The target is the bacterial sporulation initiation inhibitor protein Soj: MGKIIAITNQKGGVGKTTTAMSLAAGLAYAKKKVLLVDFDPQGNATHGIGASKTGFQKTVYDVLMREDSVDEVKITLDMPPMDVLPSTVDLSGADIDMANYDVGREQLLKNKLEVVRNQYDYVIIDCPPALGLLNTNALTAADSVIIPVQCEYFALEGLTQLLATIRLVQRLWNSKLTIDGILLTMYDATTKLSVEVQQEVRKCFKEKVYQSYIPRNVRLAEAPARGQDIFSYSFSCAGAKAYLSLAQEVVAQNERGRKNAR

The starting binder is a minibinder of 84 residues: GDRDEKQRQIERLADQIQELMDEIENNEDDDPDGRELNRRLMRKIRKKLKKVDRISARMFDNPDEIDEFFDGMDRLLEAIRRRQ

The predicted pose of the binder on its target:
């Protein structure tokens, strides 16, 4: 029953990790059972959500490459009320370690998450930006992908690499992989450029663009620096309201029945 | 047929696609010449993806949702070009 959603893009600074943390937290505060998987060796989601303070000894690397289970490694947070698989720089060595596998190296994360997915309503994966076996593992494990896209024309050209990667994974390892939606980030309604990019993206991609969008908001950068989710840091700020709207939209899309029966 | 040979063909194509993606990543994409080169490289990637599709036909379940996204991307990049 649990839906696995990968948050990915090809460029840093476009809201990938902020979206992974804030969507997961928003779902958790909405009483969904959530697992946040930090699958980026930089560990920014781990630090930003406050998991670093727990003194954890095992990481998603151990789940991926060792016999450790998700249940043994996960960190349960009170705020936001959700579980986290943490990451450190050690994950960067997994590409080399996985290259020694003859069969199934693209499915390692999928196999580990399948054991626990029925414990969760949502599993959110913060993907690494670079091509490689880590990114392939995340996309092979996922049911769908959220693509954060900054409202600037130069950011849009980088999307082509991501689309090629998604199609390659879809064809080779995960035929069920779909695009959950495009999330417009760092939107500034006061600039002509941001409005034009938003309008053109919506014209070209239509219903695959979420109605929710994430405005440029300094609180979104401040919260992870403090190791706090955006809701506990500044519940009423524009960034928090926007990610709550996104969480509601994601839930509505995922609900069975009437909306998708048509 | 020979599924091992098809698998090896797909793996070679995947490697070639990865090399083209690495080349795109290394290009300067903030000027028109770099963007035009990247468009040519992306057309090569699309051609190789079509070869993968042909070899793996029975693995292709979903409609070409991603092809629709590539078409949308082409329209968007053309709109960008007209604004320059």
């Amino acid at each position: 029953m649990g839906k696995i959603i990968a948050i990915t893009n090809q460029k840093g600074g476009v809201g990938k990790t902020t979206t992974a943390m804030s969507l997961a937290a928003g779902l958790a505060y909405a009483k969904k059972k959530v697992l946040l998987v930090d699958f980026d060796p930089q560990g920014n989601a781990t630090h930003g959500i406050g998991a670093s303070k727990t003194g954890f000894q095992k990481t998603v690397y151990d789940v991926l490459m060792r016999e450790d289970s998700v249940d043994e490694v996960k960190i349960t947070l009170d705020m936001p009320p959700m579980d986290v698989l943490p990451s450190t720089v050690d994950l960067s060595g997994a590409d080399i370690d996985m290259a020694n596998y003859d069969v199934g190296r693209e499915q390692l994360l999928k196999n580990k998450l399948e054991v626990v997915r029925n414990q969760y309503d949502y599993v959110i994966i913060d993907c690494p930006p670079a091509l490689g076996l880590l990114n392939t593992n995340a996309l092979t494990a996922a049911d769908s992908v959220i693509i954060p896209v900054q409202c600037e024309y130069f950011a849009l050209e980088g999307l082509t690499q991501l689309l090629a990667t998604i199609r390659l994974v879809q064809r080779l390892w995960n035929s069920k992989l779909t695009i959950d939606g495009i999330l417009l980030t760092m939107y500034d309604a006061t600039t002509k450029l941001s409005v034009e990019v938003q309008q053109e993206v919506r014209k070209c991609f239509k219903e695959k663009v979420y109605q929710s969008y994430i405005p440029r908001n300094v609180r979104l950068a401040e919260a992870p620096a403090r190791g706090q989710d955006i809701f506990s840091y500044s519940f009423s700020c524009a960034g928090a309201k926007a990610y709550l709207s996104l969480a509601q939209e994601v839930v509505a899309q995922n609900e069975r029945g009437r909306k998708n029966a048509r | 047929g020979d599924r091992d040979e098809k698998q090896r063909q797909i793996e070679r194509l995947a490697d070639q696609i990865q090399e083209l993606m690495d080349e795109i990543e290394n290009n300067e994409d903030d000027d028109p010449d770099g963007r035009e080169l990247n468009r040519r490289l992306m057309r090569k990637i699309r051609k190789k993806l079509k070869k993968v599709d042909r070899i793996s036909a029975r693995m292709f379940d979903n409609p070409d949702e991603i092809d629709e996204f590539f078409d949308g991307m082409d329209r968007l990049l053309e709109a960008i070009r007209r604004r320059q």

The site centers on a target helix running from about L156 to W173, where nonpolar L163, A164 and L168 lie beside positively charged R167 and R171. Nearby are loops carrying L131, Y153 and I179, and a second helix carrying E200, C204 and F205. All three binder helices touch the site. Every structure and binding effect described here is computed, not measured.

## Trial 1: positions 30, 53 and 69

Is the predicted effect of D30W/D53T/F69M on affinity positive, negative or null?

Negative, and the variant has no reliable pose. Binder D53, on helix 2, forms salt bridges with target R167 and R171, which neutral threonine cannot do. F69, on helix 3, rests against target L163, I179 and F205, where methionine may fit less well. Loop residue D30 has no steady contact to lose. No single change can be blamed, and the starting design stays.

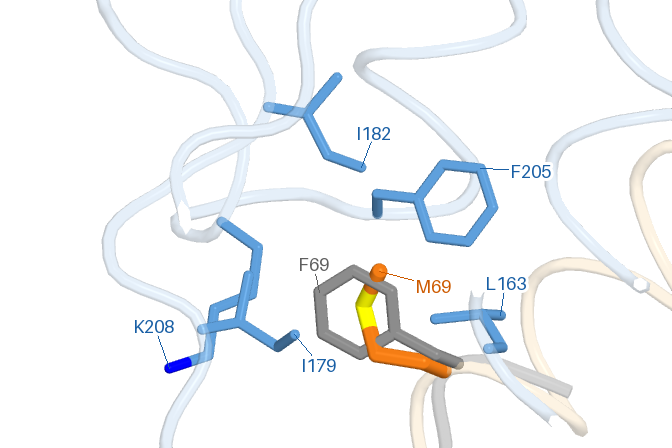
F69M near target L163, I179 and F205, with the old side chain gray, the new one orange and target residues blue. Each close-up shows one of several predicted models, with close polar atoms joined by dashes; only those that persist from model to model count as bonds in the text.

## Trial 2: positions 14, 61 and 70

Would you expect A14D/D61E/F70D to help this binder engage the target?

No, it should hinder engagement, and no dependable pose emerges. Binder A14, on helix 1, lies against target L168, and F70, on helix 3, against L163. Aspartates would put charge beside these leucines, a plausible cost. Loop residue D61 has no lasting contact.

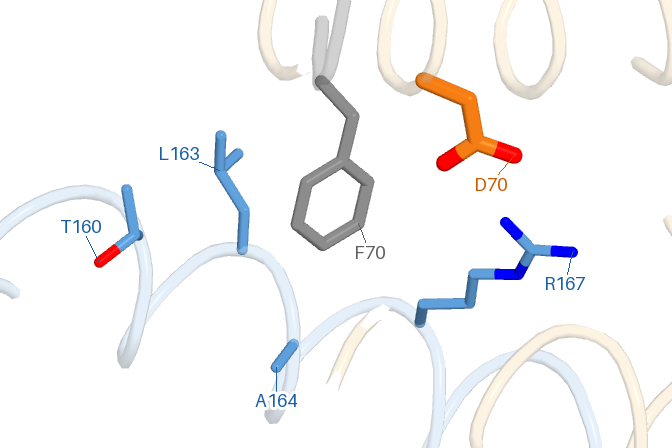
F70D, laid onto the earlier pose, with target T160, L163, A164 and R167.

## Trial 3: positions 10, 29 and 53

Does I10D/D29E/D53E affect how the binder binds the target?

It seems to: predicted binding weakens, and the binder's placement becomes uncertain. I10D takes a nonpolar helix 1 partner away from target L172. The other changes keep their charge but lengthen the side chain, at D29, which grazes target F154, and at D53, which pairs with R167 and R171.

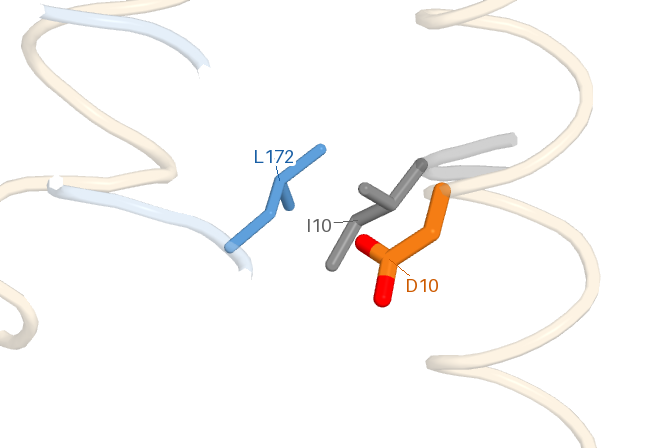
I10D, laid onto the earlier pose, beside target L172.

## Trial 4: positions 53, 64 and 65

Does D53E/D64P/E65A push the predicted affinity up or down?

Neither direction, it seems. Binder E53 keeps the salt bridge to target R167 but not the one to R171. In the loop, P64 trades its R171 salt bridge for a backbone hydrogen bond to Q170 and packing against K176 and T178, while A65 lets go of K208. Gains and losses may cancel. D53E is evidently tolerable in this company, but the starting design stays.

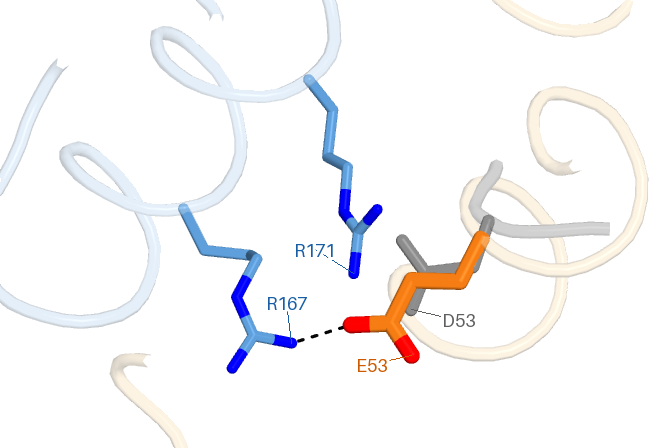
D53E with target R167 and R171.

## Trial 5: position 22

Is the modelled effect of D22Q on affinity positive, negative or null?

Positive, and this becomes the best design so far. Position 22, on helix 1, only brushes target L131 before and after, and binder A14 loses its packing against L168, so the contacts do not explain the gain. A neutral amide may sit more comfortably near leucine, or glutamine may favor the helix more than aspartate does.

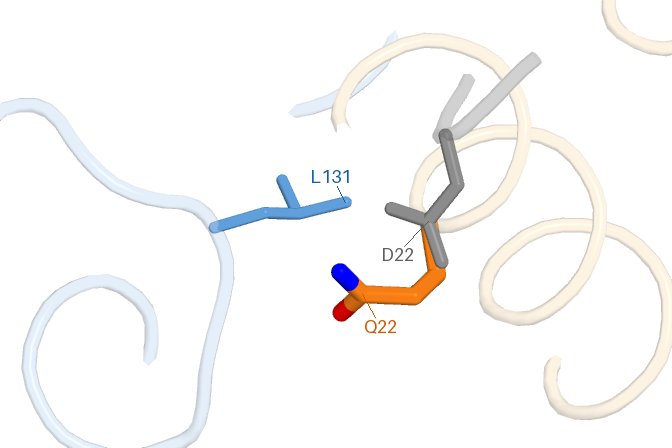
D22Q beside target L131.

## Trial 6: position 21

Would you expect M21R to help the binder engage the target?

No, it should hinder engagement. Binder M21, on helix 1, packs against target L131 and A164, whereas arginine only skims L131, T165 and L168. This largely nonpolar patch probably suits an uncharged side chain, so methionine stays.

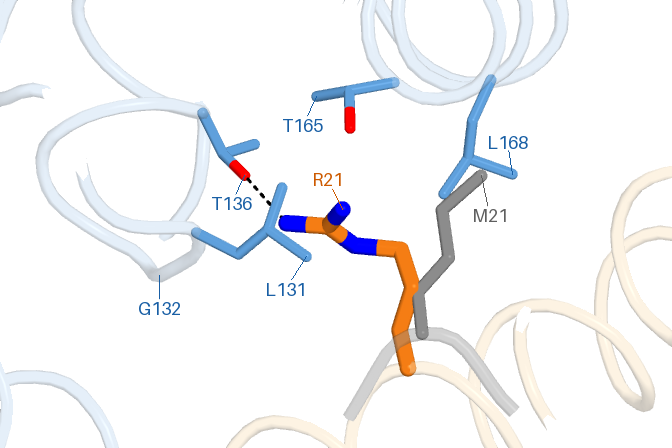
M21R, with the old binder laid onto the new pose, near target L131, T165 and L168.

## Trial 7: positions 56, 66 and 75

Does S56D/I66Q/R75Y alter how the binder binds?

It seems to: predicted binding improves, and all three changes are carried forward. On helix 3, R75 hydrogen bonds to the backbone of target C204; Y75 instead hydrogen bonds to E200 and lays its ring against E200, K203 and C204. Position 56, on helix 2, remains at the edge of R171, and loop position 66 loosens its contact with R167.

The pose also shifts. Binder F69 gains packing on target R167, and L76 and L77 on T160, while E65 loses its links to I179 and K208, and D67 its salt bridge to R167. Tyrosine's broader contact is an appealing explanation, but it is not tested alone.

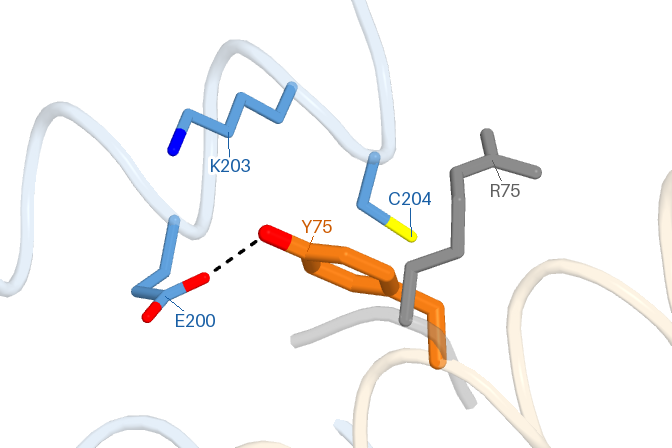
R75Y with target E200, K203 and C204.

## Trial 8: positions 17, 75 and 82

In your opinion, does I17L/Y75P/R82H push affinity up or down?

Sharply down in the prediction, with no trustworthy pose. Proline removes the ring and hydroxyl that meet target E200, K203 and C204, and may distort helix 3. Histidine is unlikely to maintain binder R82's salt bridge to E200, and I17L reshapes a helix 1 contact with target L168. Any of these could contribute.

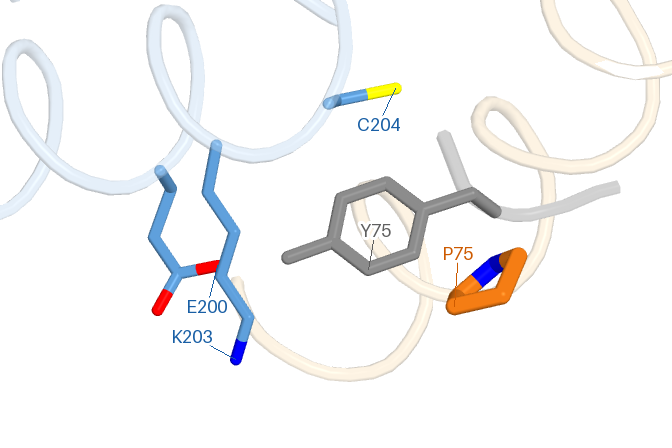
Y75P with target E200, K203 and C204.

## Trial 9: position 56

Is the computed effect of D56F on affinity positive, negative or null?

Strongly negative, and the binder has no settled pose. D56 makes only glancing contact with target R171, so lost contacts hardly explain the size of the drop. A small acid may suit this positively charged neighborhood better than a bulky ring.

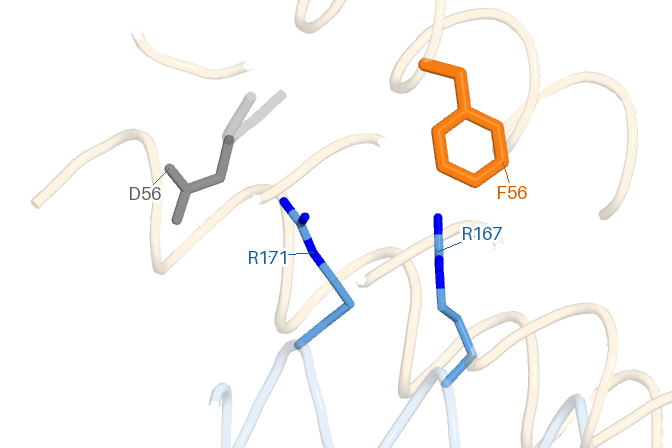
D56F, laid onto the earlier pose, with target R167 and R171.

## Trial 10: positions 21, 25 and 70

Would you expect M21L/E25Q/F70M to help the binder engage Soj?

Yes, it should help, and the variant becomes the best design so far. On helix 1, L21 stays nonpolar but keeps only target T165 of methionine's partners, L131, A164 and T165. Neutral Q25 now packs against L131, which glutamate scarcely reached. On helix 3, flexible M70 settles against R167, which phenylalanine by now only grazed.

Binder D67 also regains its salt bridge to R167, and E68 packs against target I179 and hydrogen bonds to its backbone. The credit belongs to the three changes jointly.

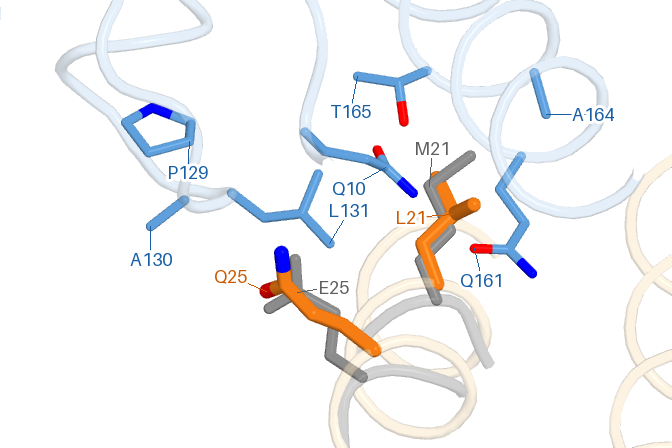
M21L/E25Q with target L131, A164 and T165.

## Trial 11: positions 29, 56 and 66

Does D29P/D56F/Q66G affect the binder's hold on the target?

It seems to: modelled binding weakens. In the first loop, P29 still packs against target F154 but lacks aspartate's salt bridge to K11. F56 packs against R171, and position 66 has no steady contact either way. Binder A14 regains target L168, but L21 loses T165, L49 loses L168, and E68 loses its hydrogen bond to I179. The losses appear to outweigh the new packing.

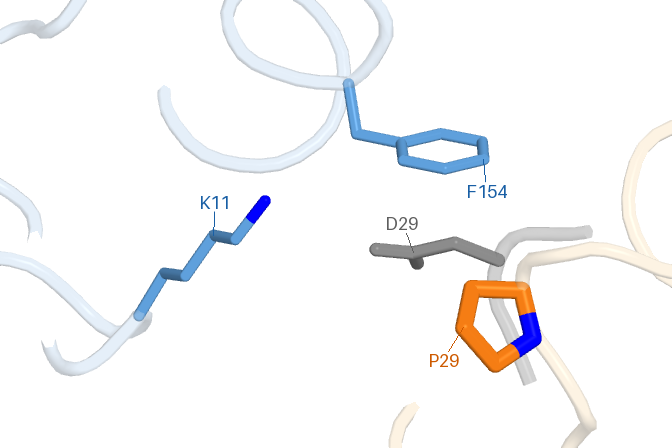
D29P with target K11 and F154.

## Trial 12: position 56

Does D56F alone, made on the best design so far, push affinity up or down?

Far down, by the prediction. The ring again packs against target R171, but binder L21 loses T165, and D29 and R35 both lose their packing on F154. Bulk here may unseat distant parts of the interface. Why the drop is milder alongside D29P/Q66G is unclear from the contacts.

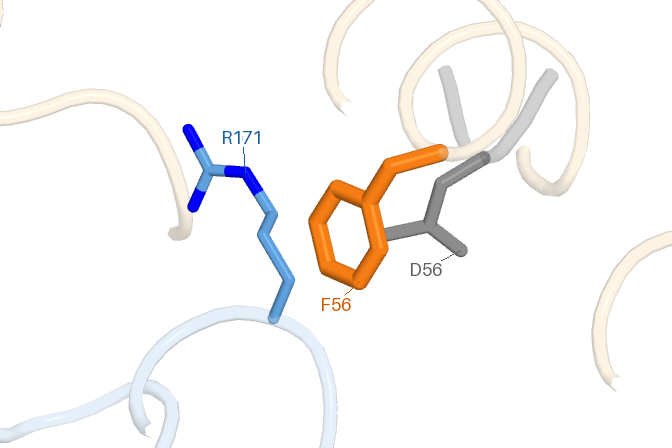
D56F beside target R171.

## Trial 13: positions 14, 42 and 79

Is the expected effect of A14H/M42K/A79Y on affinity positive, negative or null?

Strongly negative, with no credible pose. Binder A14 sits near target L168 and L172, and A79, on helix 3, directly against E200, so rings may crowd either spot. M42K puts a charge where helix 2 packs against T160 and Q161. These possible costs cannot be separated.

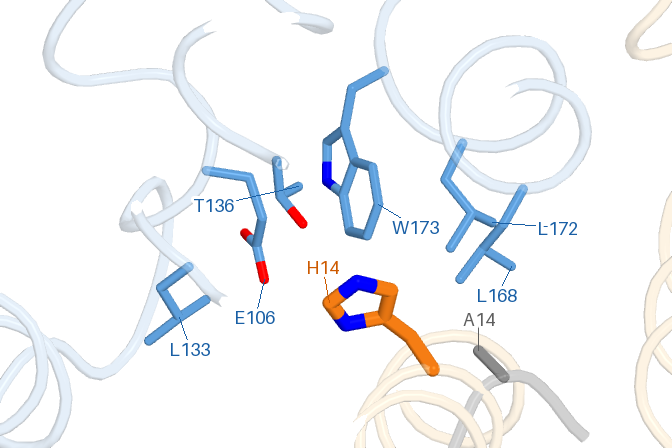
A14H near target L168, L172 and W173.

## Trial 14: position 39

Would you expect R39F to help the binder engage the target?

No, predicted engagement seems unaffected. Neither arginine nor phenylalanine at this helix 2 position makes steady contact with the target, which probably explains the indifference. Binder Q25 gains a backbone hydrogen bond to target K11, without evident benefit, and the change is not kept.

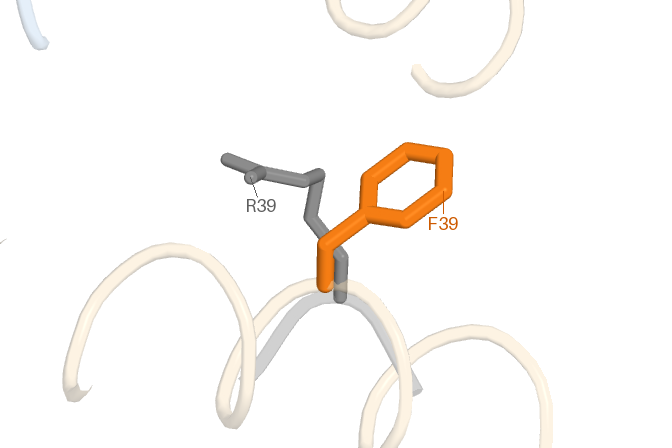
R39F, with no target residue close enough to be drawn.

## Trial 15: positions 45, 56 and 73

Does I45F/D56E/M73S affect how the binder binds?

It seems to: predicted binding weakens greatly, and the pose is unresolved. Binder M73, on helix 3, covers target T160, L163 and A164, which a small polar serine probably cannot do. On helix 2, I45F adds bulk near A164, and D56E lengthens the acid near R171. None is tested alone.

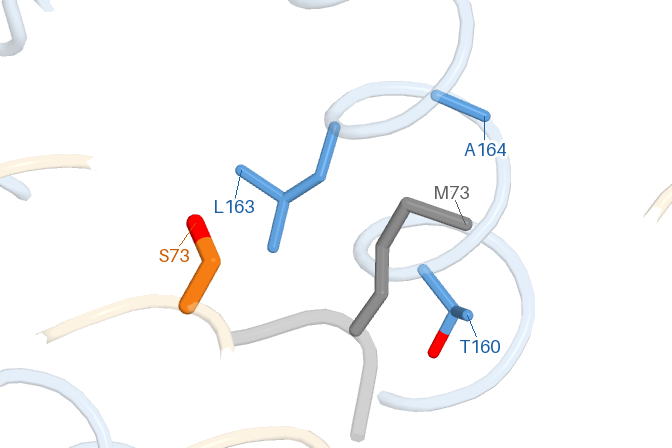
M73S, laid onto the earlier pose, with target T160, L163 and A164.

## Trial 16: positions 17, 53 and 68

Which way does I17V/D53E/E68A push the predicted affinity?

Steeply down. The shorter V17 hardly reaches target L168, and E53 again pairs with R167 but not R171. A68, on helix 3, gives up glutamate's contacts with I179 and its salt bridge to K208. Binder E65 picks up T178 and K208, but D67 loses R167. Since D53E is tolerated in trial 4, the drop may reflect accumulated losses.

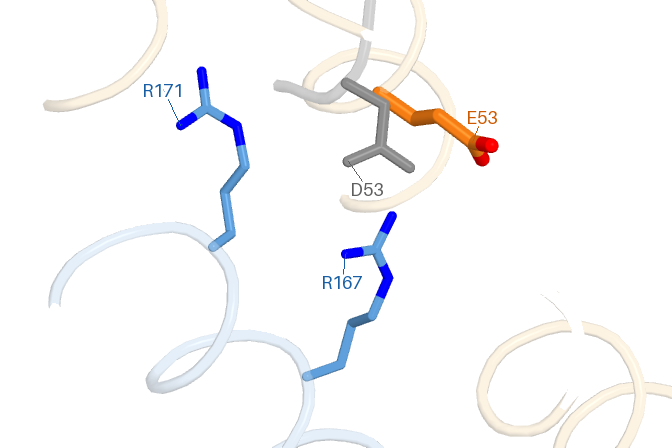
D53E with target R167 and R171.

## Trial 17: positions 35, 53 and 83

Is the predicted effect of R35L/D53Y/R83W on affinity positive, negative or null?

Strongly negative, and no convincing pose forms. Tyrosine cannot replace binder D53's salt bridges to target R167 and R171. R83, ending helix 3, packs against Y153, hydrogen bonds to its backbone and pairs with E157, a charge pairing that tryptophan cannot make. R35L shortens a helix 2 side chain resting on F154. Lost salt bridges are a likely contributor.

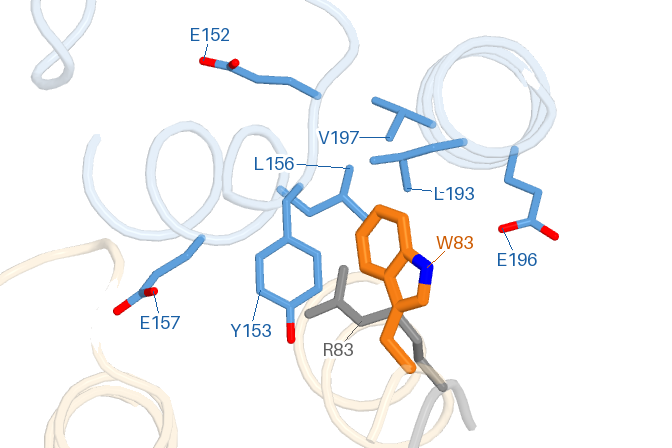
R83W near target Y153, E157 and E196.

## What this target wants

The best design overall comes from trial 10 and carries M21L/D22Q/E25Q/S56D/I66Q/F70M/R75Y. It is predicted to bind far better than the starting design, with a confidently modelled interface.

Its sequence is: GDRDEKQRQIERLADQIQELLQEIQNNEDDDPDGRELNRRLMRKIRKKLKKVDRIDARMFDNPDEQDEFMDGMDYLLEAIRRRQ

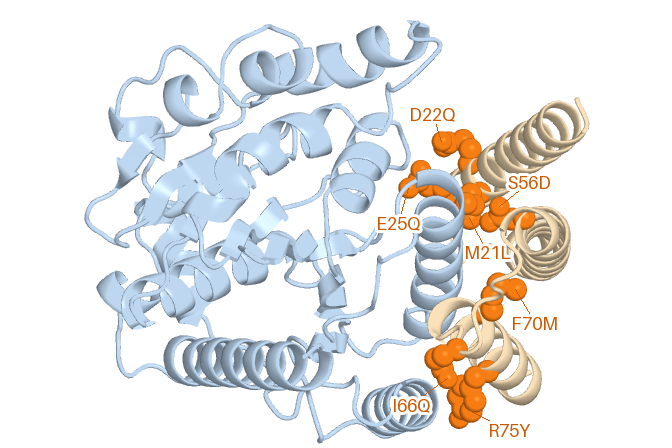
The final complex, with the target pale blue, the binder pale orange and side chains that differ from the start as orange spheres.

The predictions favor nonpolar side chains along the target's central helix. Binder I17, L21, M42 and L49 cover the stretch from T160 to L168, while F69, M70, M73, L76, L77 and I80 extend the packing from L156 to I179 and F205. Near target L131, they favor neutral glutamine at binder position 22 and, with less direct evidence, at 25.

Around this core, the favored design matches charges. Binder D53 meets target R167 and R171, D67 meets R167, E68 meets K208 and D29 meets K11, while R82 and R83 meet E200 and E157. Y75 offers both a ring and a hydrogen bond near E200.

The clearest things to avoid, each tested alone, are arginine at 21 and phenylalanine at 56, even when that ring gains a contact. Evidence from combined changes also argues against adding charge to nonpolar contacts, removing the acid at 53, shrinking 17 or 73, crowding 14, 45 or 79, and placing proline within helix 3.